# Shaping a nanobody against a YrhA family protein

A phenylalanine sits in a loop of this YrhA family protein from Archangiaceae, an aromatic ring among acidic neighbours. A nanobody (VHH) is modelled against this site, and each candidate makes substitutions in the best design so far. Every structure and every verdict on binding is a computed prediction, not a measurement.

Target sequence: MTIMSSISGADAYKPFLEQIAVSARKYGEGLQSPCEPESVADLQLRAREQLGAELPPGYAEFLSLHNGLDWDGLVIYSCTTVPIVGHEDRFIEGFVESNLGYRDNDRMKRFLVLGDSDMYLYVYEAQAREFSVIDRVSLDRHEVFATFEEMLAAALRTRVE

Starting nanobody: QVQLQESGGGLVQAGGSLRLSCAASGGNFSIYVFGWFRQAPGKEREFVAASGSNDGTTYYADSVRGRFTISRDNAKNTVYLEMNSLKPEDTAVYYCAAYRLGTGRRRRIDDMDFWGQGTQVTVSS

Folding the sequences together gives this model.
Amino acid sequence: MTIMSSISGADAYKPFLEQIAVSARKYGEGLQSPCEPESVADLQLRAREQLGAELPPGYAEFLSLHNGLDWDGLVIYSCTTVPIVGHEDRFIEGFVESNLGYRDNDRMKRFLVLGDSDMYLYVYEAQAREFSVIDRVSLDRHEVFATFEEMLAAALRTRVE
Amino acid sequence: QVQLQESGGGLVQAGGSLRLSCAASGGNFSIYVFGWFRQAPGKEREFVAASGSNDGTTYYADSVRGRFTISRDNAKNTVYLEMNSLKPEDTAVYYCAAYRLGTGRRRRIDDMDFWGQGTQVTVSS
Repeated sequence: MTIMSSISGADAYKPFLEQIAVSARKYGEGLQSPCEPESVADLQLRAREQLGAELPPGYAEFLSLHNGLDWDGLVIYSCTTVPIVGHEDRFIEGFVESNLGYRDNDRMKRFLVLGDSDMYLYVYEAQAREFSVIDRVSLDRHEVFATFEEMLAAALRTRVE
Repeated sequence: QVQLQESGGGLVQAGGSLRLSCAASGGNFSIYVFGWFRQAPGKEREFVAASGSNDGTTYYADSVRGRFTISRDNAKNTVYLEMNSLKPEDTAVYYCAAYRLGTGRRRRIDDMDFWGQGTQVTVSS
């Protein structure tokens, strides 16, 4: 008898973040602190007002654990543009600010960009209710996910020891 | 393209205070990281302070931490540097600088794209 287990919500990516936290301590680094609930609520308001959008499902829960991420070439955007723990000479981009910047290109207006890596953008399309990894230059879809949590877990899996 | 113009420099006695302003035009103010840099005669330009948003998230060089405060006023499209407890070694030309967000490029605060012309600050002993 095979017991099918479903890993859903933040449990899909949390084990990878725990491994990253251990690795980060070796370099005098750490994961970003959680966003305060008030900061997440303010982010929702700013996304509605400036982007005309709701936050992608699952993203607010991530921010409640960590205000963005910068690890091994993967960036996940934060509530606001903030310094990176252990590398304060660099900033993680805020979600709203970053998307306002991307949207100078009309082709980007259909996306909510959640993060980036060397070759890819990590995006949500509200109309399709889909999360995607897309080529940062061509915007061609590389991989599609039903949830933020699955997309993040896939991105982190190759970045843990 | 954002254009940056500093003002507010001048002569001040040691222990005094001064506020620099940087007027930004020609772009959406909210999509930039702004910073202040300075260059003393015969020295390389050095980082002073940076702001990633108008909520006070900031980074300071060790030599100015606790004495200088960077801030932003989105309504006026202006970045400020409040300088307190000034010392003769703070004497320099001060530059406002910026880089743009939402490009997918990794940026350090010392990798700025846009620069002002500078404003002189002289601190007499």

That phenylalanine is target F91. At the start, binder A50 and I109 rest against it, while CDR3 arginines pair with target D89, D104 and D116.

## Around the phenylalanine and the neighbouring helix

The first candidate is G52->A + Y99->W. Binder G52 in CDR2 grazes target T81 and F91, and binder Y99 in CDR3 grazes the same ring. Relative to the starting design, the pair is predicted to bind far worse. No reliable pose emerges, so neither enlargement can be blamed individually.

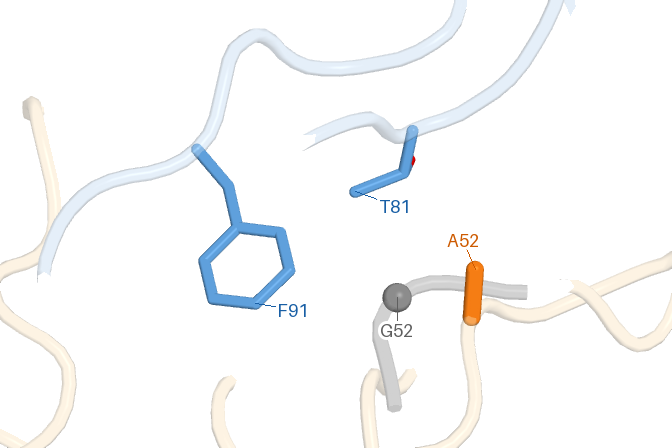
G52->A beside target T81 and F91, with the old side chain gray, the new one orange and target residues blue. Throughout, dashed lines are the polar contacts of just the one model drawn; a bond that most other predictions lack is treated as absent in the text.

In S30->I + R105->E, the CDR1 serine lightly touches target E97 and L100, and the CDR3 arginine skims target E93 and R136. This variant is predicted to be a stronger binder, and both substitutions carry forward. Binder I30 now packs against target L100, while binder E105 stays peripheral and binder R106 stops packing on target G73. Added hydrophobic contact is a plausible cause, though the charge reversal may contribute.

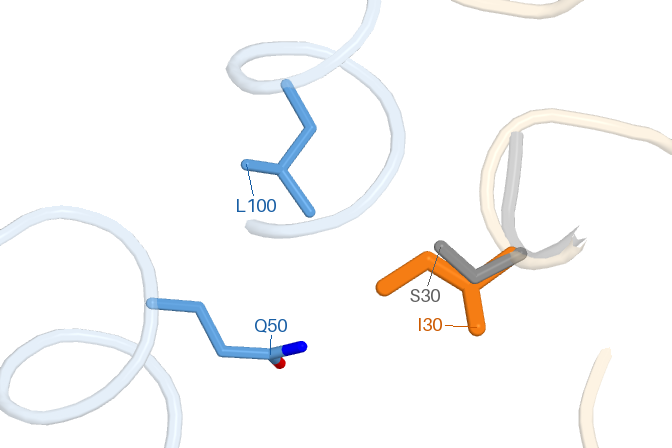
S30->I with target Q50 and L100.

## CDR3 backbone contacts and the CDR2 edge

Next comes G104->W + I109->R. The glycine's backbone hydrogen-bonds to target Y102 and R136; the isoleucine lies against target D89 and F91 and bonds backbone to backbone with the former. On this prediction, the pair would weaken binding. The tryptophan reaches target N105, M108 and L139, and binder R106 trades packing on target V75 for a salt bridge with target D118. However, the bonds to target Y102 and D89 disappear, which may outweigh those gains.

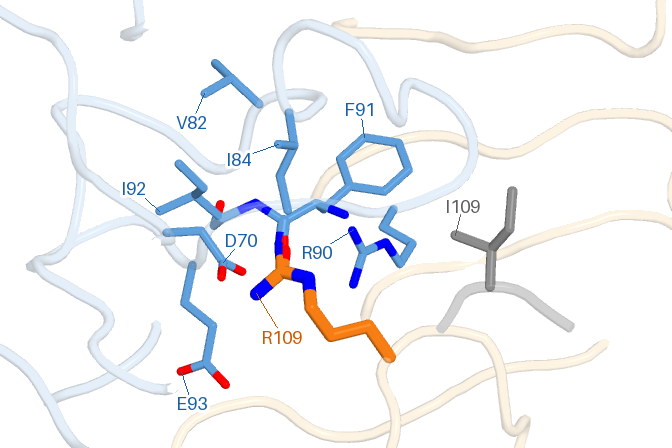
I109->R near target V82, R90, F91 and E93, with the old binder laid onto the new pose.

L101->I + G102->Q alters a leucine resting on target E93 and E97, and a glycine whose backbone bonds to target E93. Relative to the best design so far, predicted binding is far worse. The model finds no dependable pose, perhaps because this stretch cannot accommodate branching near the backbone or a side chain in place of glycine.

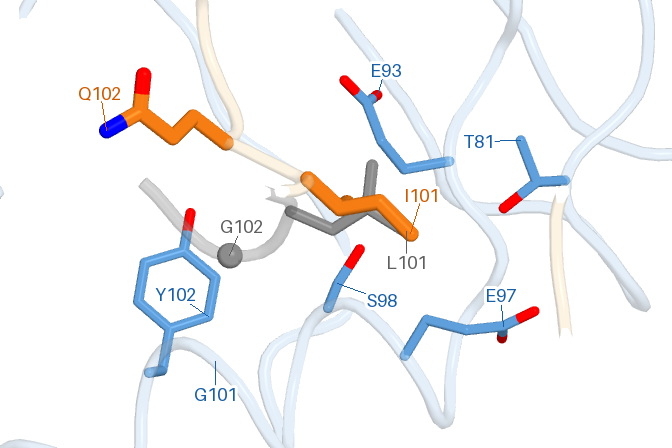
L101->I + G102->Q near target E93, E97, G101 and Y102.

D55->I replaces a CDR2 aspartate that touches and hydrogen-bonds to target T80. The variant is predicted to bind about as well as the best design so far and is not kept. The isoleucine makes no consistent contact, suggesting that the original bond contributes little.

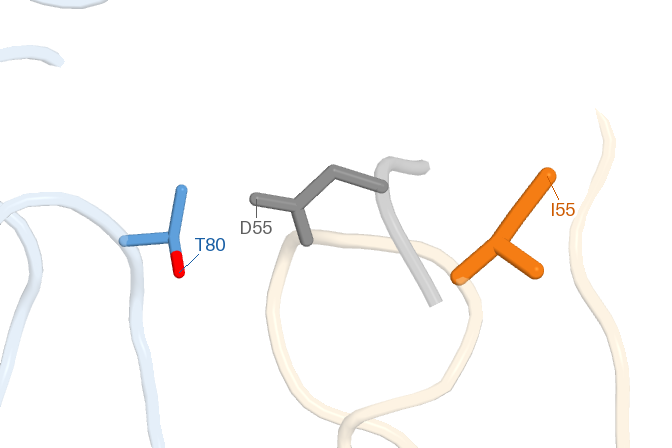
D55->I beside target T80.

G104->K changes only the glycine whose backbone bonds to target Y102 and R136. The computed effect is much weaker binding, with no convincing pose. The loop may need glycine's backbone freedom, and lysine would also bring positive charge near target R136.

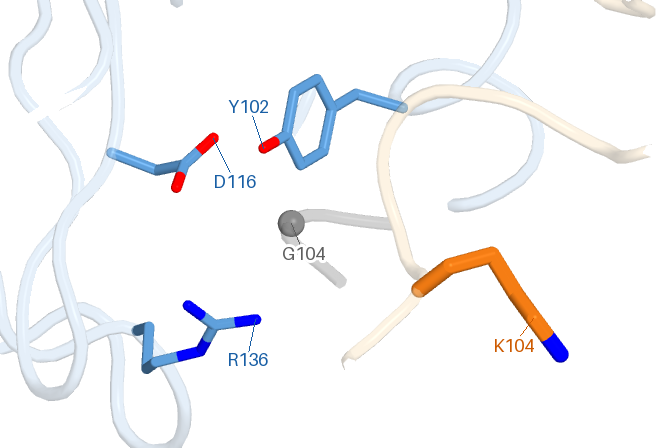
G104->K with target Y102, D116 and R136, the variant laid onto the earlier design's pose.

Y59->N + L101->V shortens a CDR2 tyrosine lying against target E88 and the leucine on target E93 and E97. Compared with the best design so far, the pair is expected to bind worse. Both positions keep their partners, and the asparagine adds a hydrogen bond to the backbone of target E88. These contacts do not explain the decline, though smaller side chains may bury less surface.

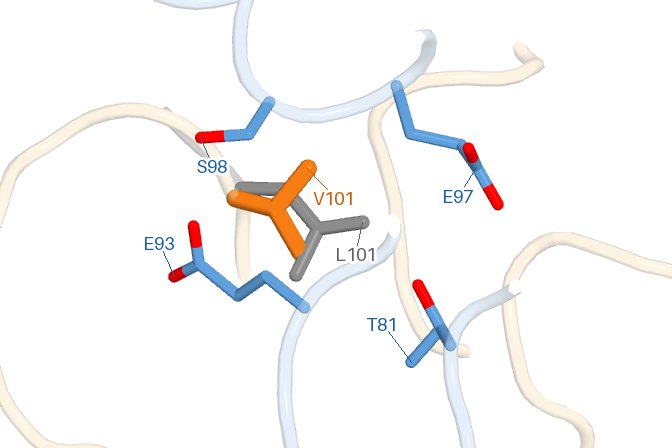
L101->V with target T81, E93, E97 and S98.

In S53->R + T103->L, the serine brushes target T80 and E97, while the threonine's backbone bonds to target R136. This variant is modelled as a far weaker binder. Its placement is uncertain, and extra bulk at either position could be responsible.

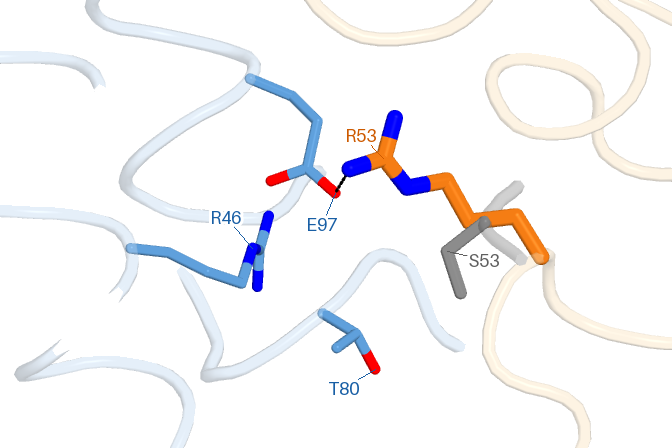
S53->R with target R46, T80 and E97.

D55->E + I109->V lengthens the aspartate bonded to target T80 and trims the isoleucine on target D89 and F91. On this prediction, binding would be stronger, so both substitutions are kept. Valine preserves the packing and the backbone bond to target D89, a bond missing in the arginine variant. The glutamate has no stable partner, but binder S53 gains a hydrogen bond to target T81. A subtle reseating may explain the gain, which neither substitution can claim alone.

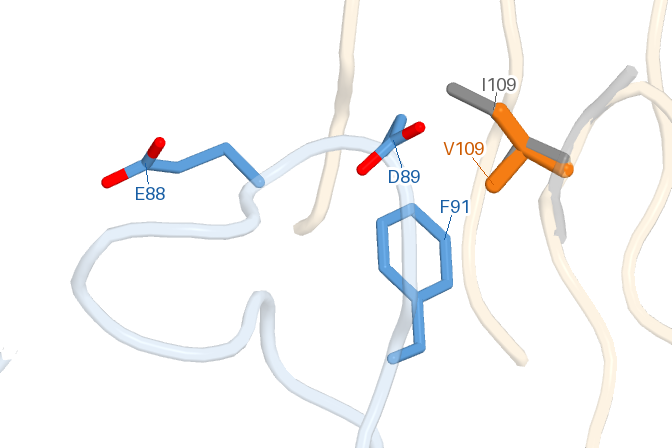
I109->V with target E88, D89 and F91.

## Along the target helix

G52->R + R100->L changes the glycine near target T81 and F91, along with an arginine that touches target G101, bonds to its backbone and forms a salt bridge with target D104. Relative to the best design so far, the pair is predicted to bind far worse. No trustworthy pose remains. Leucine cannot supply those polar interactions, and a long, charged side chain may fit poorly at binder position 52.

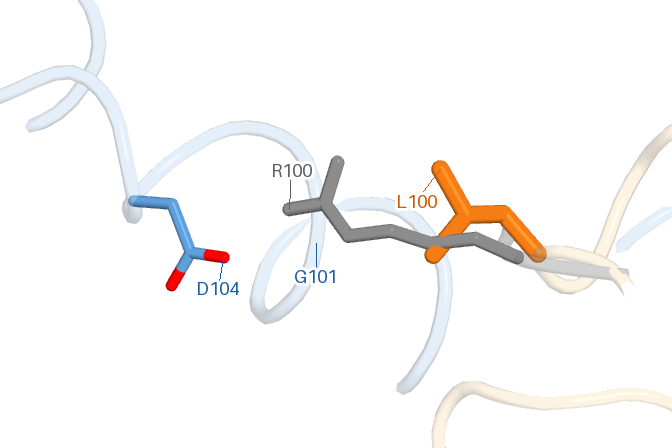
R100->L with target G101 and D104, the variant laid onto the earlier design's pose.

I31->H + L101->R replaces a CDR1 isoleucine against target L100 and G101, and the leucine across target E93 and E97. The variant is a much weaker binder in the prediction, without a settled pose. Arginine might seem suited to the glutamates, but leucine's fit against their carbon chains could matter more; the histidine is an equally possible cause.

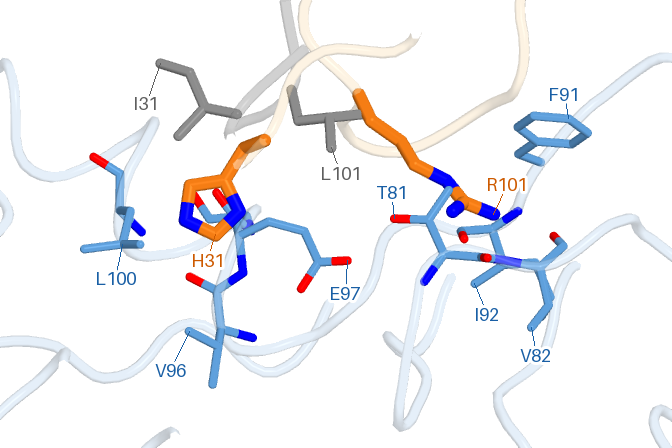
I31->H + L101->R near target F91, E97 and L100, the variant laid onto the earlier design's pose.

N28->S + G102->Y alters an asparagine just reaching target L100 and the glycine bonded to target E93. As computed, this would greatly weaken binding. The pose is again unresolved, consistent with limited room at binder position 102, although that substitution is not isolated.

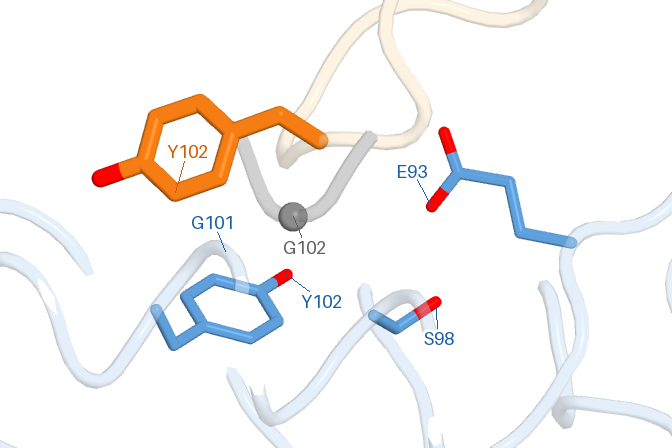
G102->Y with target E93, S98, G101 and Y102.

I31->Y + G102->K revisits the isoleucine on target L100 and G101 and the same glycine at target E93. Against the best design so far, expected binding is far worse, and no clear pose forms. Chemically different replacements of binder G102 now share this result, hinting that size or backbone shape matters, though each comes with another substitution.

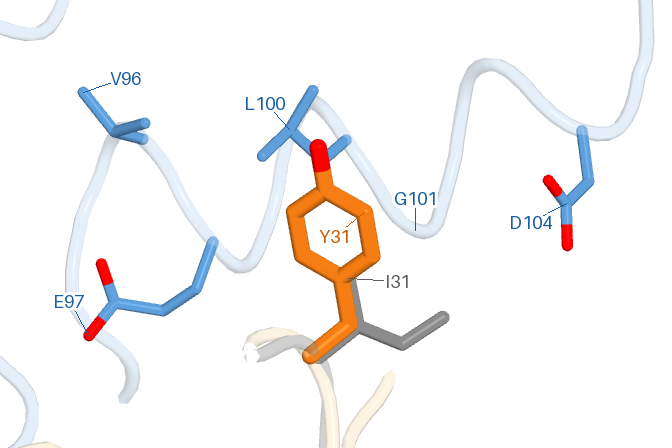
I31->Y near target E97, L100, G101 and D104, the variant laid onto the earlier design's pose.

## The loops beside target F91

Y99->I replaces the tyrosine at the fringe of target F91. This variant is predicted to be a weaker binder. Binder I99 and L101 both now pack against the ring, but binder Y59 loses contact with target D89, and binder R106 loses its bond to the backbone of target G73 while moving away from the like-charged target R136. Local packing seems to come at the expense of fit elsewhere.

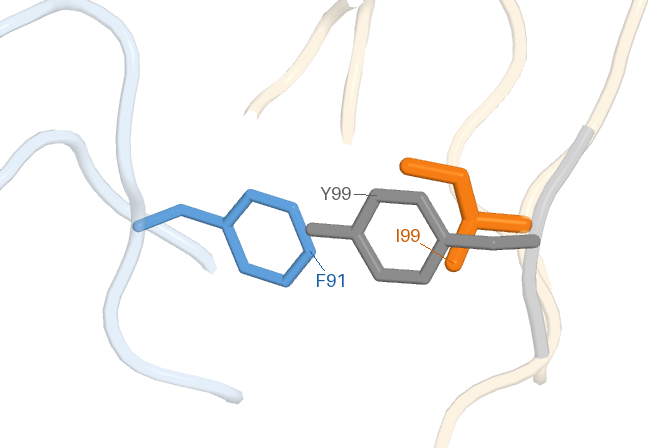
Y99->I beside target F91.

G52->L changes the glycine that grazes target T81 and F91. On this prediction, it would strengthen binding, and it carries forward. Leucine nestles against target T81, V82, P83 and F91. Binder E55 now touches target T80 and forms a salt bridge with target R46, while binder S53 gives up its bonds to target T81 and E97. Leucine probably fills a hydrophobic hollow. Since it fits, simple crowding by alanine is unlikely to explain the first candidate, where the tryptophan becomes more suspect.

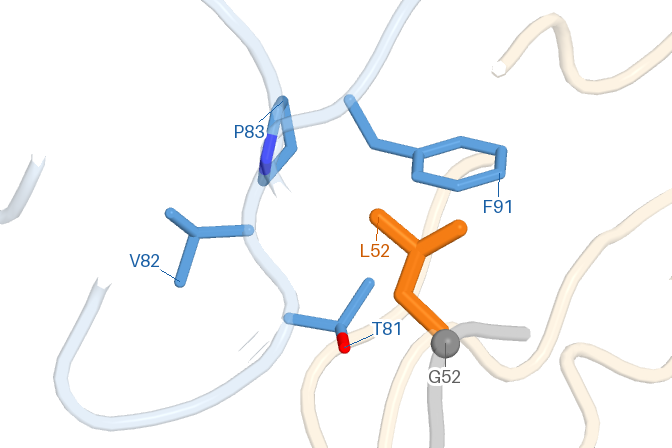
G52->L with target T81, V82, P83 and F91.

S53->D + G104->Q replaces a serine loosely touching target T80, T81 and E97, and the glycine whose backbone bonds to target R136. The variant is computed to be a far weaker binder. Aspartate hydrogen-bonds to target T81 but sits near the negative charge of target E97. Glutamine loses the backbone bond, and binder L52 lifts off target V82 and P83. Repulsion and loop distortion may both contribute, despite some new packing elsewhere.

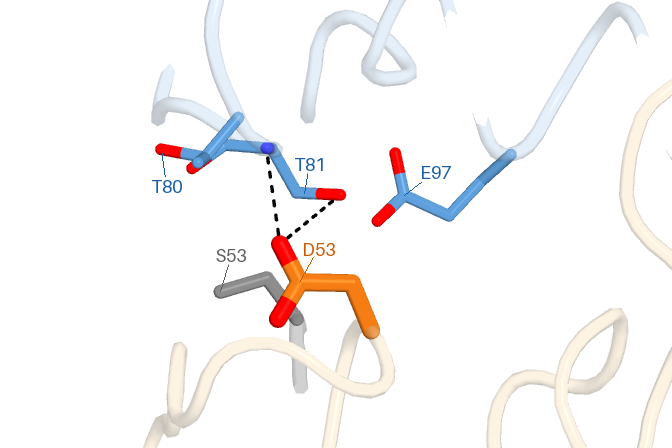
S53->D with target T80, T81 and E97.

## The whole interface

The best design overall carries S30->I + G52->L + D55->E + R105->E + I109->V. It is predicted to bind far better than the start, with a confidently modelled interface.

Final nanobody: QVQLQESGGGLVQAGGSLRLSCAASGGNFIIYVFGWFRQAPGKEREFVAASLSNEGTTYYADSVRGRFTISRDNAKNTVYLEMNSLKPEDTAVYYCAAYRLGTGERRRVDDMDFWGQGTQVTVSS

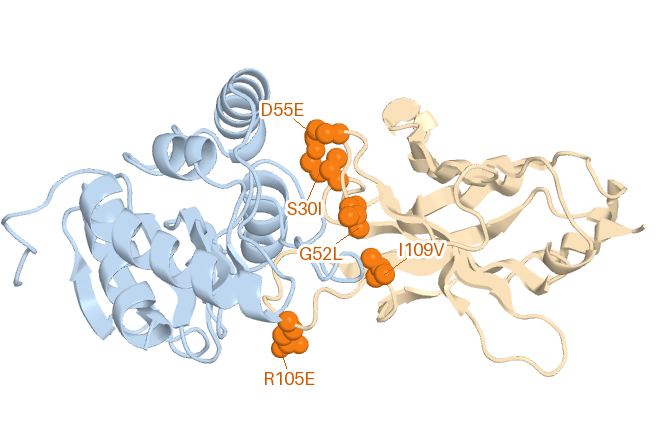
The final complex, with the target pale blue, the binder pale orange and side chains that differ from the start as orange spheres.

The predictions favor hydrophobic cover around target F91, supplied by binder V33, L52, Y99 and V109. Single substitutions support leucine over glycine at binder position 52 and tyrosine over isoleucine at 99. Aliphatic side chains at binder positions 30 and 31 cover target L100, and leucine at binder position 101 lies across target E93 and E97.

Around this core, the favored design pairs opposite charges: binder E55 with target R46, binder R100 with target D104, binder R107 with target E93 and D116, and binder R108 with target D89. Backbone hydrogen bonds from binder positions 102 to 104, 107 and 109 hold CDR3 against the site.

The predictions also favor keeping glycine at binder position 104 and, less certainly, at 102. On the evidence of paired substitutions, they discourage replacing binder I31, R100 or L101, or placing an acid at binder position 53 or an arginine at 109. New packing is favored where it leaves the CDR3 backbone bonds intact.